User: A tyrosine sits on a target helix, among hydrophobic side chains and near a loop lysine. The target is a histidine phosphatase family protein from Flavobacteriaceae, possibly just one domain.

Target: MKYFNTLIALSLVLCFACQSDKKTVRQLDIPSGKTPKETKYYLIRHAEKLRDNPSEKNPELSDQGFERSKYWGEYFEDKKLEMFYTTDYMRTFQTMIPIVYPYKDQVQFYEAKDTLFTEEFWTKTYGKKTIIVGHSKTTPKFVNQIIGQDKYKPIPDSINHRLYKVKIDKDGFVAQDTFVNILLQ

Starting minibinder: MEQERSKRQLLRLLRYVVDIYKDDPDIDPKEFEEMEDFIKNSDDLDEAQKALFQFFTEIFSKK

In silico complex, binder last:
């Protein structure tokens, strides 16, 4: 009898702990006139850049960067991308080219400013699968602004293979945010 | 000197895209040649880069 009551109490505590604080999940408003639909964002930093001239403000991709960009093109070919955003730097645009080529679609430009995820951007990308190419600081900041949390830190300078994924469900809830390391094979 | 490096970078980018698109039947090769000439003759490399990126945006969406 006493062990049964103790197990019930312990089990209730574990259940309460398992039901711990419901995540404060951001909910975005469905844009006016849109049918509810899932939205996906894929975000990457530009591939490896040339580093031989420290004074160069707009370096191109290195040979390794071009190889990684080709792999990104192969990786994204079956993801059914619909929107393609990049900054207007050589290294970010060069990274985007193999990704957009199979889709024969337009490349949109955005500025690496403090405010990245605007209502205009949300409306244009709502219900679509979007690839966003940016920079070591810009890319995680963009993710943080989409999810409404200061969660992701700047990408370490040596990392060019990280893929951020954000899924917003048809009701506007941020249902997934994560990153994975995609290794060249 | 530095302007010549930037022109070379833009022309290398154009050639990179040409190599990717060279067998695409929807793309007229003369458009790439005209863009190459534009970059070679440009006096303002920032404007040349913007024009090149706009040109690529138009080319990529051709059907």
């Amino acid at each position: 009898m006493k062990y049964f009551n103790t197990l019930i109490a312990l089990s209730l505590v574990l259940c309460f702990a398992c039901q711990s604080d419901k995540k404060t999940v951001r909910q975005l408003d469905i844009p006016s006139g849109k049918t509810p639909k899932e939205t996906k964002y894929y975000l990457i930093r530009h591939a490896e850049k040339l580093r031989d001239n420290p004074s160069e403000k707009n370096p191109e991709l290195s040979d390794q960067g071009f190889e990684r960009s080709k792999y990104w093109g192969e990786y994204f070919e079956d993801k059914k991308l619909e929107m393609f955003y990049t900054t207007d730097y050589m290294r970010t645009f060069q990274t985007m080219i193999p990704i957009v080529y199979p889709y024969k679609d337009q490349v949109q430009f955005y500025e690496a400013k403090d405010t990245l995820f605007t209502e205009e951007f949300w409306t244009k990308t709502y219900g679509k699968k979007t690839i966003i190419v940016g920079h070591s600081k810009t890319t995680p900041k963009f993710v943080n602004q989409i999810i409404g949390q200061d969660k992701y830190k700047p990408i370490p300078d040596s990392i060019n293979h990280r893929l951020y994924k954000v899924k917003i469900d048809k009701d506007g809830f941020v249902a997934q945010d994560t990153f994975v390391n995609i290794l060249l094979q | 000197m530095e302007q010549e490096r930037s022109k070379r970078q833009l022309l290398r980018l154009l050639r990179y895209v040409v190599d990717i698109y060279k067998d695409d039947p929807d793309i007229d090769p003369k458009e790439f040649e005209e863009m190459e000439d534009f970059i070679k003759n440009s006096d303002d490399l920032d404007e040349a880069q913007k024009a090149l990126f706009q040109f690529f945006t138009e080319i990529f969406s051709k059907k």

How do they meet?

Advisor: That tyrosine is the target's Tyr101. The binder's first helix runs from target Glu60 past Met90 and Ile97 to Tyr101, its third helix covers Phe93, and the loop carrying Asp24 and Asp26 pairs with target Lys104. All structures and outcomes here are computed predictions, untested by experiment. Each mutant is compared with the reference, the best design so far.

User: Does Tyr21→Glu, in the binder's first helix, weaken predicted binding?

Advisor: No, it is about unchanged, and the starting design remains the reference. Glutamate rests against target Tyr101 as the tyrosine does. Binder Phe60 gains contact with Tyr101, perhaps offsetting the loss of its backbone hydrogen bond to target Asp105 and of Asp26's salt bridge to Lys104.

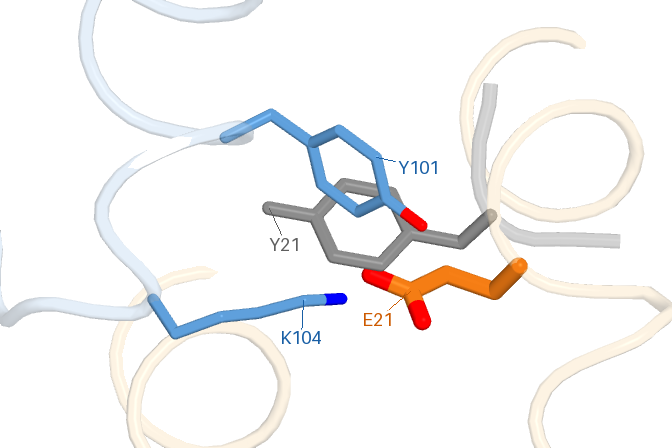
Tyr21→Glu near Tyr101 and Lys104, with the old side chain gray, the new one orange and target residues blue. Each close-up shows one of several predicted models, with close polar atoms joined by dashes; the text goes by what most predictions agree on, which may be fewer bonds.

User: Is Arg5→Asp expected to let the binder engage more strongly?

Advisor: No, about as strongly, so it is not kept. Early in the first helix, arginine only grazes target Asn53 and Glu56, and aspartate makes no lasting contact. There is apparently little to lose here.

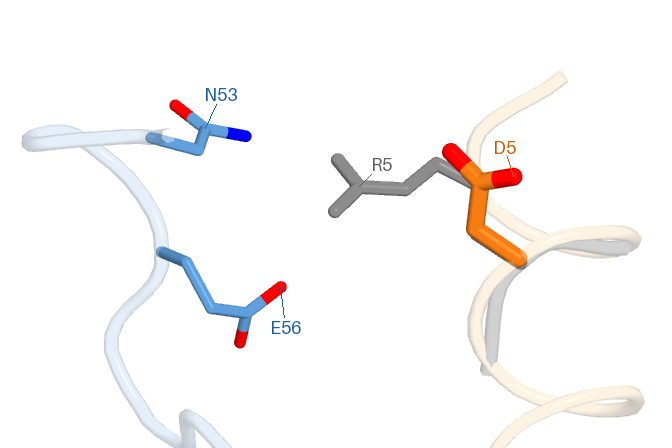
Arg5→Asp beside target Asn53 and Glu56.

User: Which way does predicted affinity move with Leu10→Thr + Leu13→Ile?

Advisor: Downward, and the pair is dropped. In the reference, Leu13 lies against target Met90 and Gln94, while Leu10 brushes Met90. The mutant cannot be placed reliably on the target. Both replacements are beta-branched and may suit the first helix less well, but their effects cannot be separated.

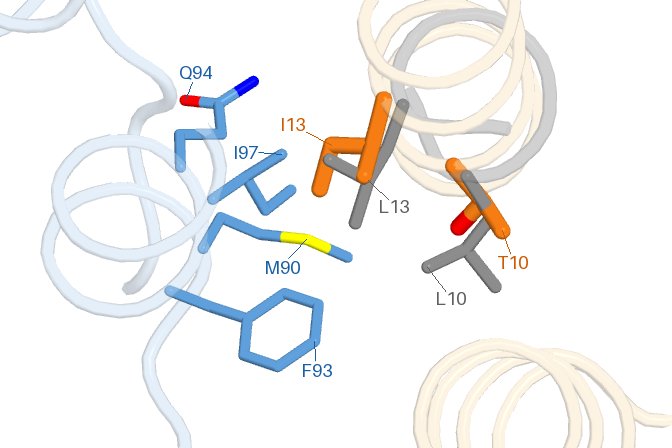
Leu10→Thr + Leu13→Ile near target Met90, Phe93, Gln94 and Ile97.

User: Does Gln9→Arg make a weaker binder in the predictions?

Advisor: No, binding stays about level, and the reference stands. This first-helix glutamine touches target Glu60. Arginine keeps that contact and adds a salt bridge to Glu56, which seems insufficient by itself.

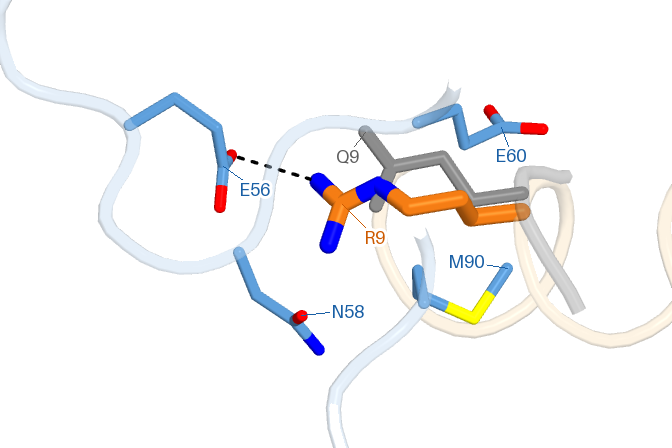
Gln9→Arg among target Glu56, Asn58, Glu60 and Met90.

User: Should Gln9→Lys give stronger modelled engagement?

Advisor: Yes, much stronger, and this becomes the reference. Lysine retains the Glu60 contact, bridges to Glu56, hydrogen-bonds to the backbone of target Asn58 and touches Met90. Its compact charged tip probably fits this acidic loop better than arginine's broad one.

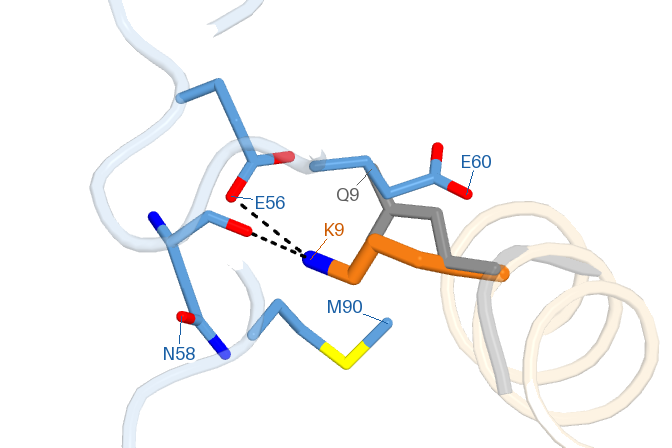
Gln9→Lys among target Glu56, Asn58, Glu60 and Met90.

User: Where does computed affinity go with Tyr16→His + Phe60→Pro?

Advisor: Sharply downward, so neither edit stays. In the reference, Tyr16 touches target Phe66 and Ile97, while Phe60 covers Phe93, Ile97, Val100 and Val107 and makes a backbone hydrogen bond with Asp105. The mutant's binding position is uncertain. Proline may disrupt the third helix, and histidine offers less hydrophobic surface; either could be responsible.

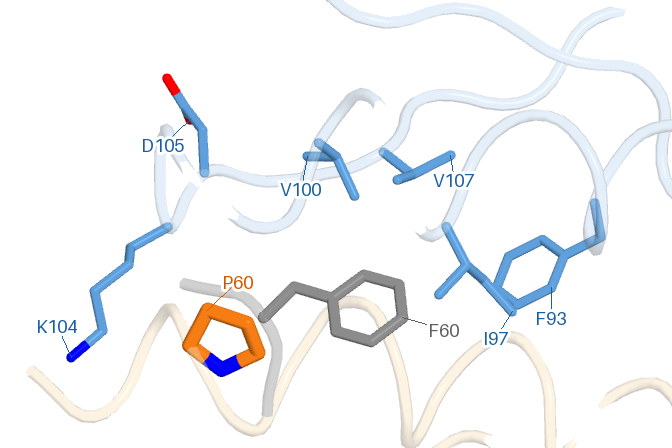
Phe60→Pro laid onto the earlier design's pose, near target Phe93, Ile97, Val100 and Asp105.

User: Is Lys9→Tyr predicted to weaken binding?

Advisor: Yes, greatly, and lysine stays. No dependable arrangement of the complex emerges. A bulky, neutral ring cannot replace the salt bridge to target Glu56, and it may crowd the loop.

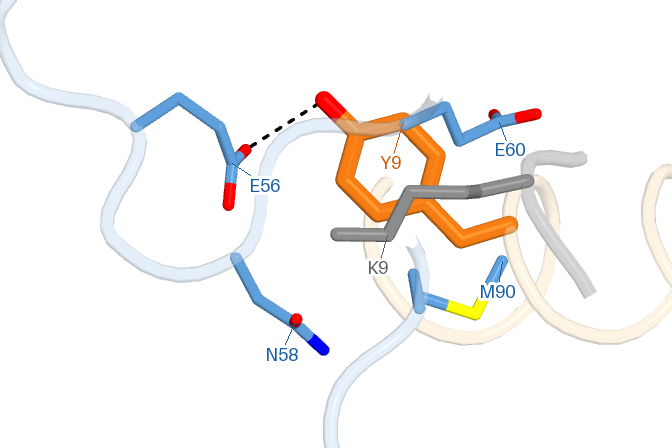
Lys9→Tyr near target Glu56, Asn58, Glu60 and Met90.

User: Will Ile20→Glu strengthen predicted engagement?

Advisor: Yes, and it joins Lys9 in the new reference. This first-helix position trades hydrophobic contact with target Tyr101 for a salt bridge to Lys70. Binder Asp24 now hydrogen-bonds to Tyr101, and Tyr21 reaches Ile97. Together these seem to outweigh losses elsewhere, including Phe60's contacts with Phe93 and Asp105.

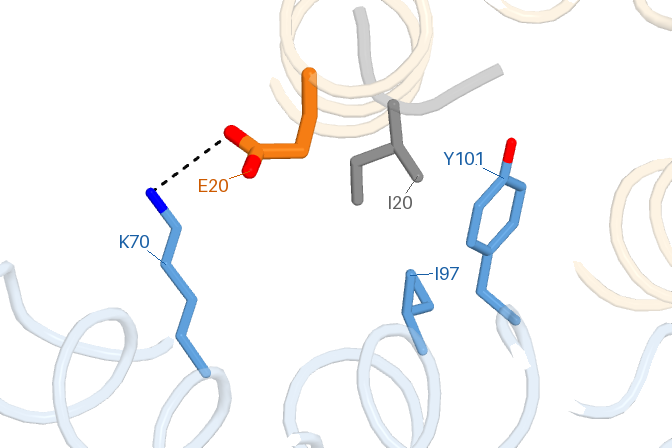
Ile20→Glu near target Lys70, Ile97 and Tyr101.

User: In which direction does Phe60→Lys shift modelled affinity?

Advisor: Steeply downward, leaving the reference in place. Near the end of the third helix, phenylalanine nestles against target Ile97, Val100 and Tyr101. Lysine abandons them and lies against Lys104. Uncovering a hydrophobic patch while bringing like charges together probably accounts for the drop.

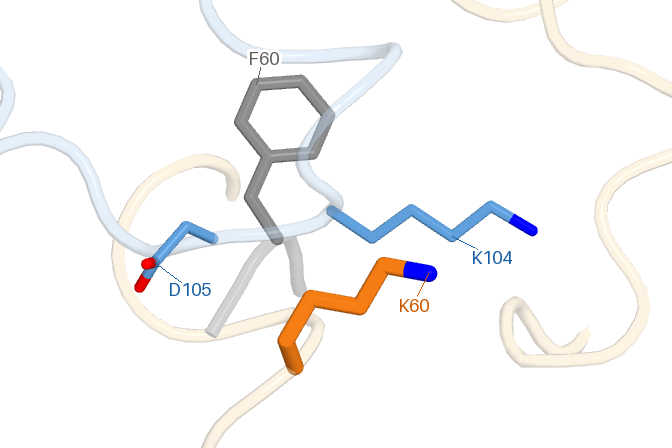
Phe60→Lys near target Lys104 and Asp105, with the old binder laid onto the new pose.

User: Does Tyr21→Leu + Gln49→Met weaken computed binding?

Advisor: Yes, by a wide margin, and both are discarded. Leucine keeps contact with target Tyr101 but misses Ile97. In the third helix, methionine still touches Met90 but cannot make glutamine's hydrogen bonds to Asn58 and Asp88. Binder Glu20 also loses its bridge to Lys70. Neither edit can be blamed alone.

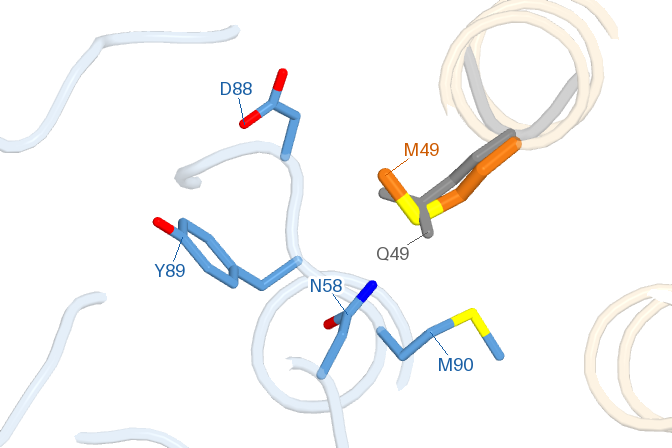
Gln49→Met among target Asn58, Asp88, Tyr89 and Met90.

User: On the current reference, is Tyr21→Glu expected to give stronger engagement?

Advisor: No, far weaker, so tyrosine stays. Glutamate hydrogen-bonds to target Tyr101, but the Ile97 contact and the Glu20–Lys70 bridge disappear. The same edit is neutral in the starting design, where Tyr21 does not reach Ile97 and position 20 is uncharged. The ring seems to matter more now, and adjacent glutamates may repel each other.

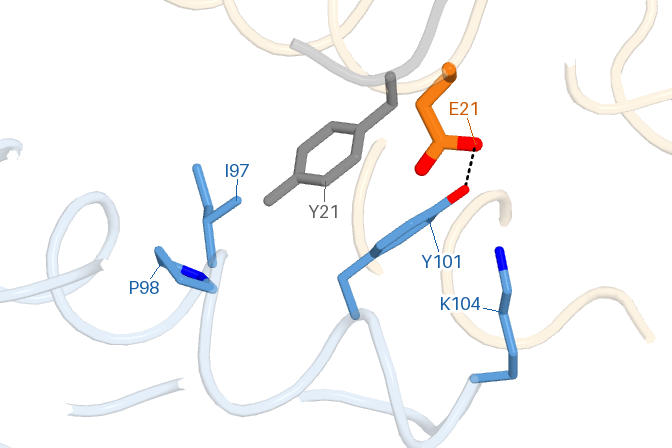
Tyr21→Glu near target Ile97, Pro98, Tyr101 and Lys104.

User: Which way do Phe56→Leu + Phe60→Leu take predicted affinity?

Advisor: Upward, and both enter the reference. Leu56 preserves the contact with target Phe93, while Leu60 keeps Ile97 and gives up Val100 and Tyr101. Binder Leu13 now reaches Phe93, and Lys62's backbone hydrogen-bonds to target Lys104. Smaller hydrophobic side chains may let the helices settle better, though the credit belongs to the pair.

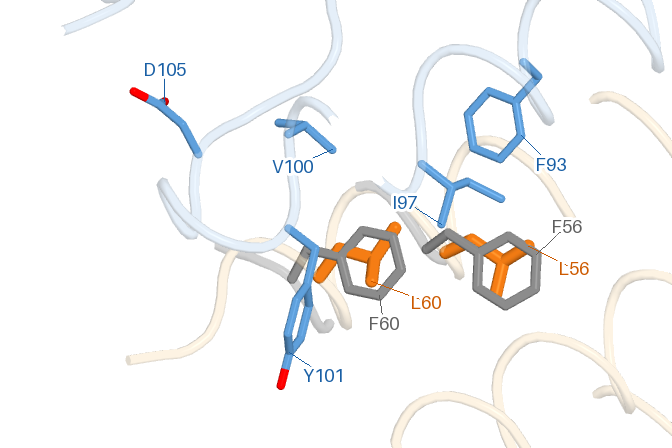
Phe56→Leu + Phe60→Leu near target Phe93, Ile97, Val100, Tyr101 and Asp105.

User: Does Leu60→Gln make the modelled binding weaker?

Advisor: Yes, weaker, and leucine is retained. Glutamine leaves target Ile97, touches Tyr101 and hydrogen-bonds to the Asp105 backbone, while the binder's tail rearranges around Lys104. New polar contacts apparently do not repay the lost hydrophobic one.

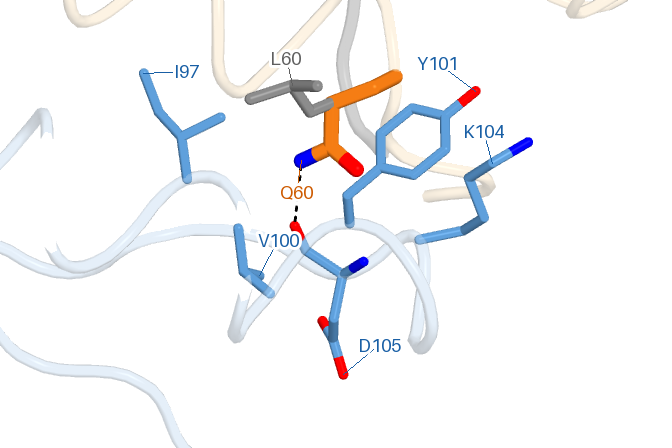
Leu60→Gln near target Ile97, Val100, Tyr101, Lys104 and Asp105.

User: Will Ser61→Val give a stronger predicted hold?

Advisor: No, a weaker one, so the reference is unchanged. Serine, ending the third helix, touches target Asp105 and hydrogen-bonds to Gln106. Valine touches both and Lys104 too, but lacks the hydroxyl for that bond. Its bulk may also explain why binder Leu60 loses Ile97.

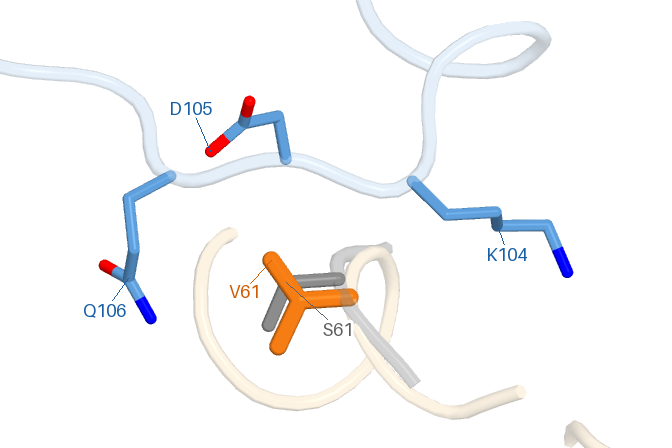
Ser61→Val beside target Lys104, Asp105 and Gln106.

User: How does computed affinity move with Lys9→His?

Advisor: Downward, and lysine stays. Histidine touches target Glu60 but loses the Glu56 salt bridge and the Asn58 backbone hydrogen bond. Shorter and mostly uncharged, it seems unable to serve that loop.

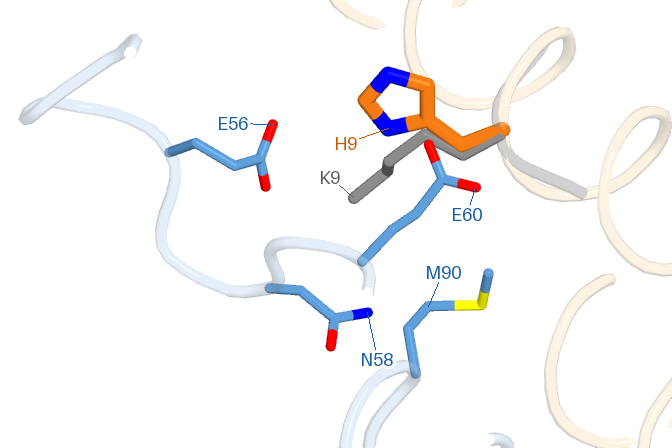
Lys9→His near target Glu56, Asn58, Glu60 and Met90.

User: Which design comes out best overall?

Advisor: The one carrying Gln9→Lys + Ile20→Glu + Phe56→Leu + Phe60→Leu. It is predicted to bind far better than the start, with a confidently modelled interface.

Final sequence: MEQERSKRKLLRLLRYVVDEYKDDPDIDPKEFEEMEDFIKNSDDLDEAQKALFQFLTEILSKK

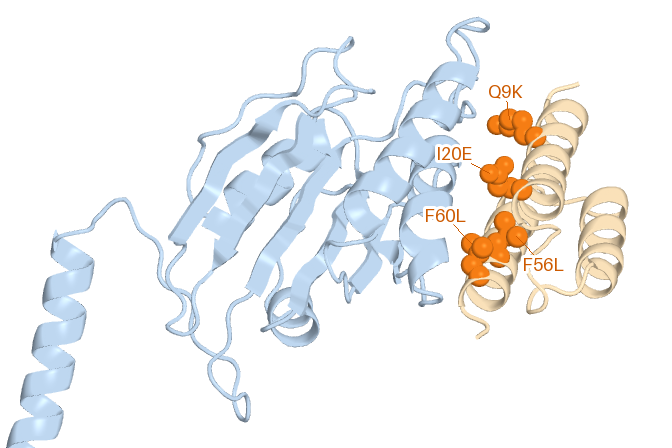
The final complex, with the target pale blue, the binder pale orange and side chains that differ from the start as orange spheres.

User: What does this target want from a binder?

Advisor: The predictions favor a hydrophobic center bordered by well-placed charges. Binder position 9 prefers lysine, reaching target Glu56 and the Asn58 backbone, and position 20 prefers glutamate, facing Lys70. With that glutamate present, Tyr21 is worth keeping against Ile97 and Tyr101.

In the center, leucines at binder positions 56 and 60 are favored together, covering target Phe93 and Ile97. Leu13 and Phe53 also lie against Met90 and Phe93, and Tyr16 against Phe66, though no edit tests these individually. At the rim, Ser61 is favored for its hydrogen bond to Gln106. The model also has Gln49 bonding to Asn58 and Asp88, and Asp24 and Asp26 pairing with Lys104.

The predictions argue against tyrosine or histidine at binder position 9, lysine or glutamine at 60, valine at 61, and a second glutamate at 21 beside Glu20.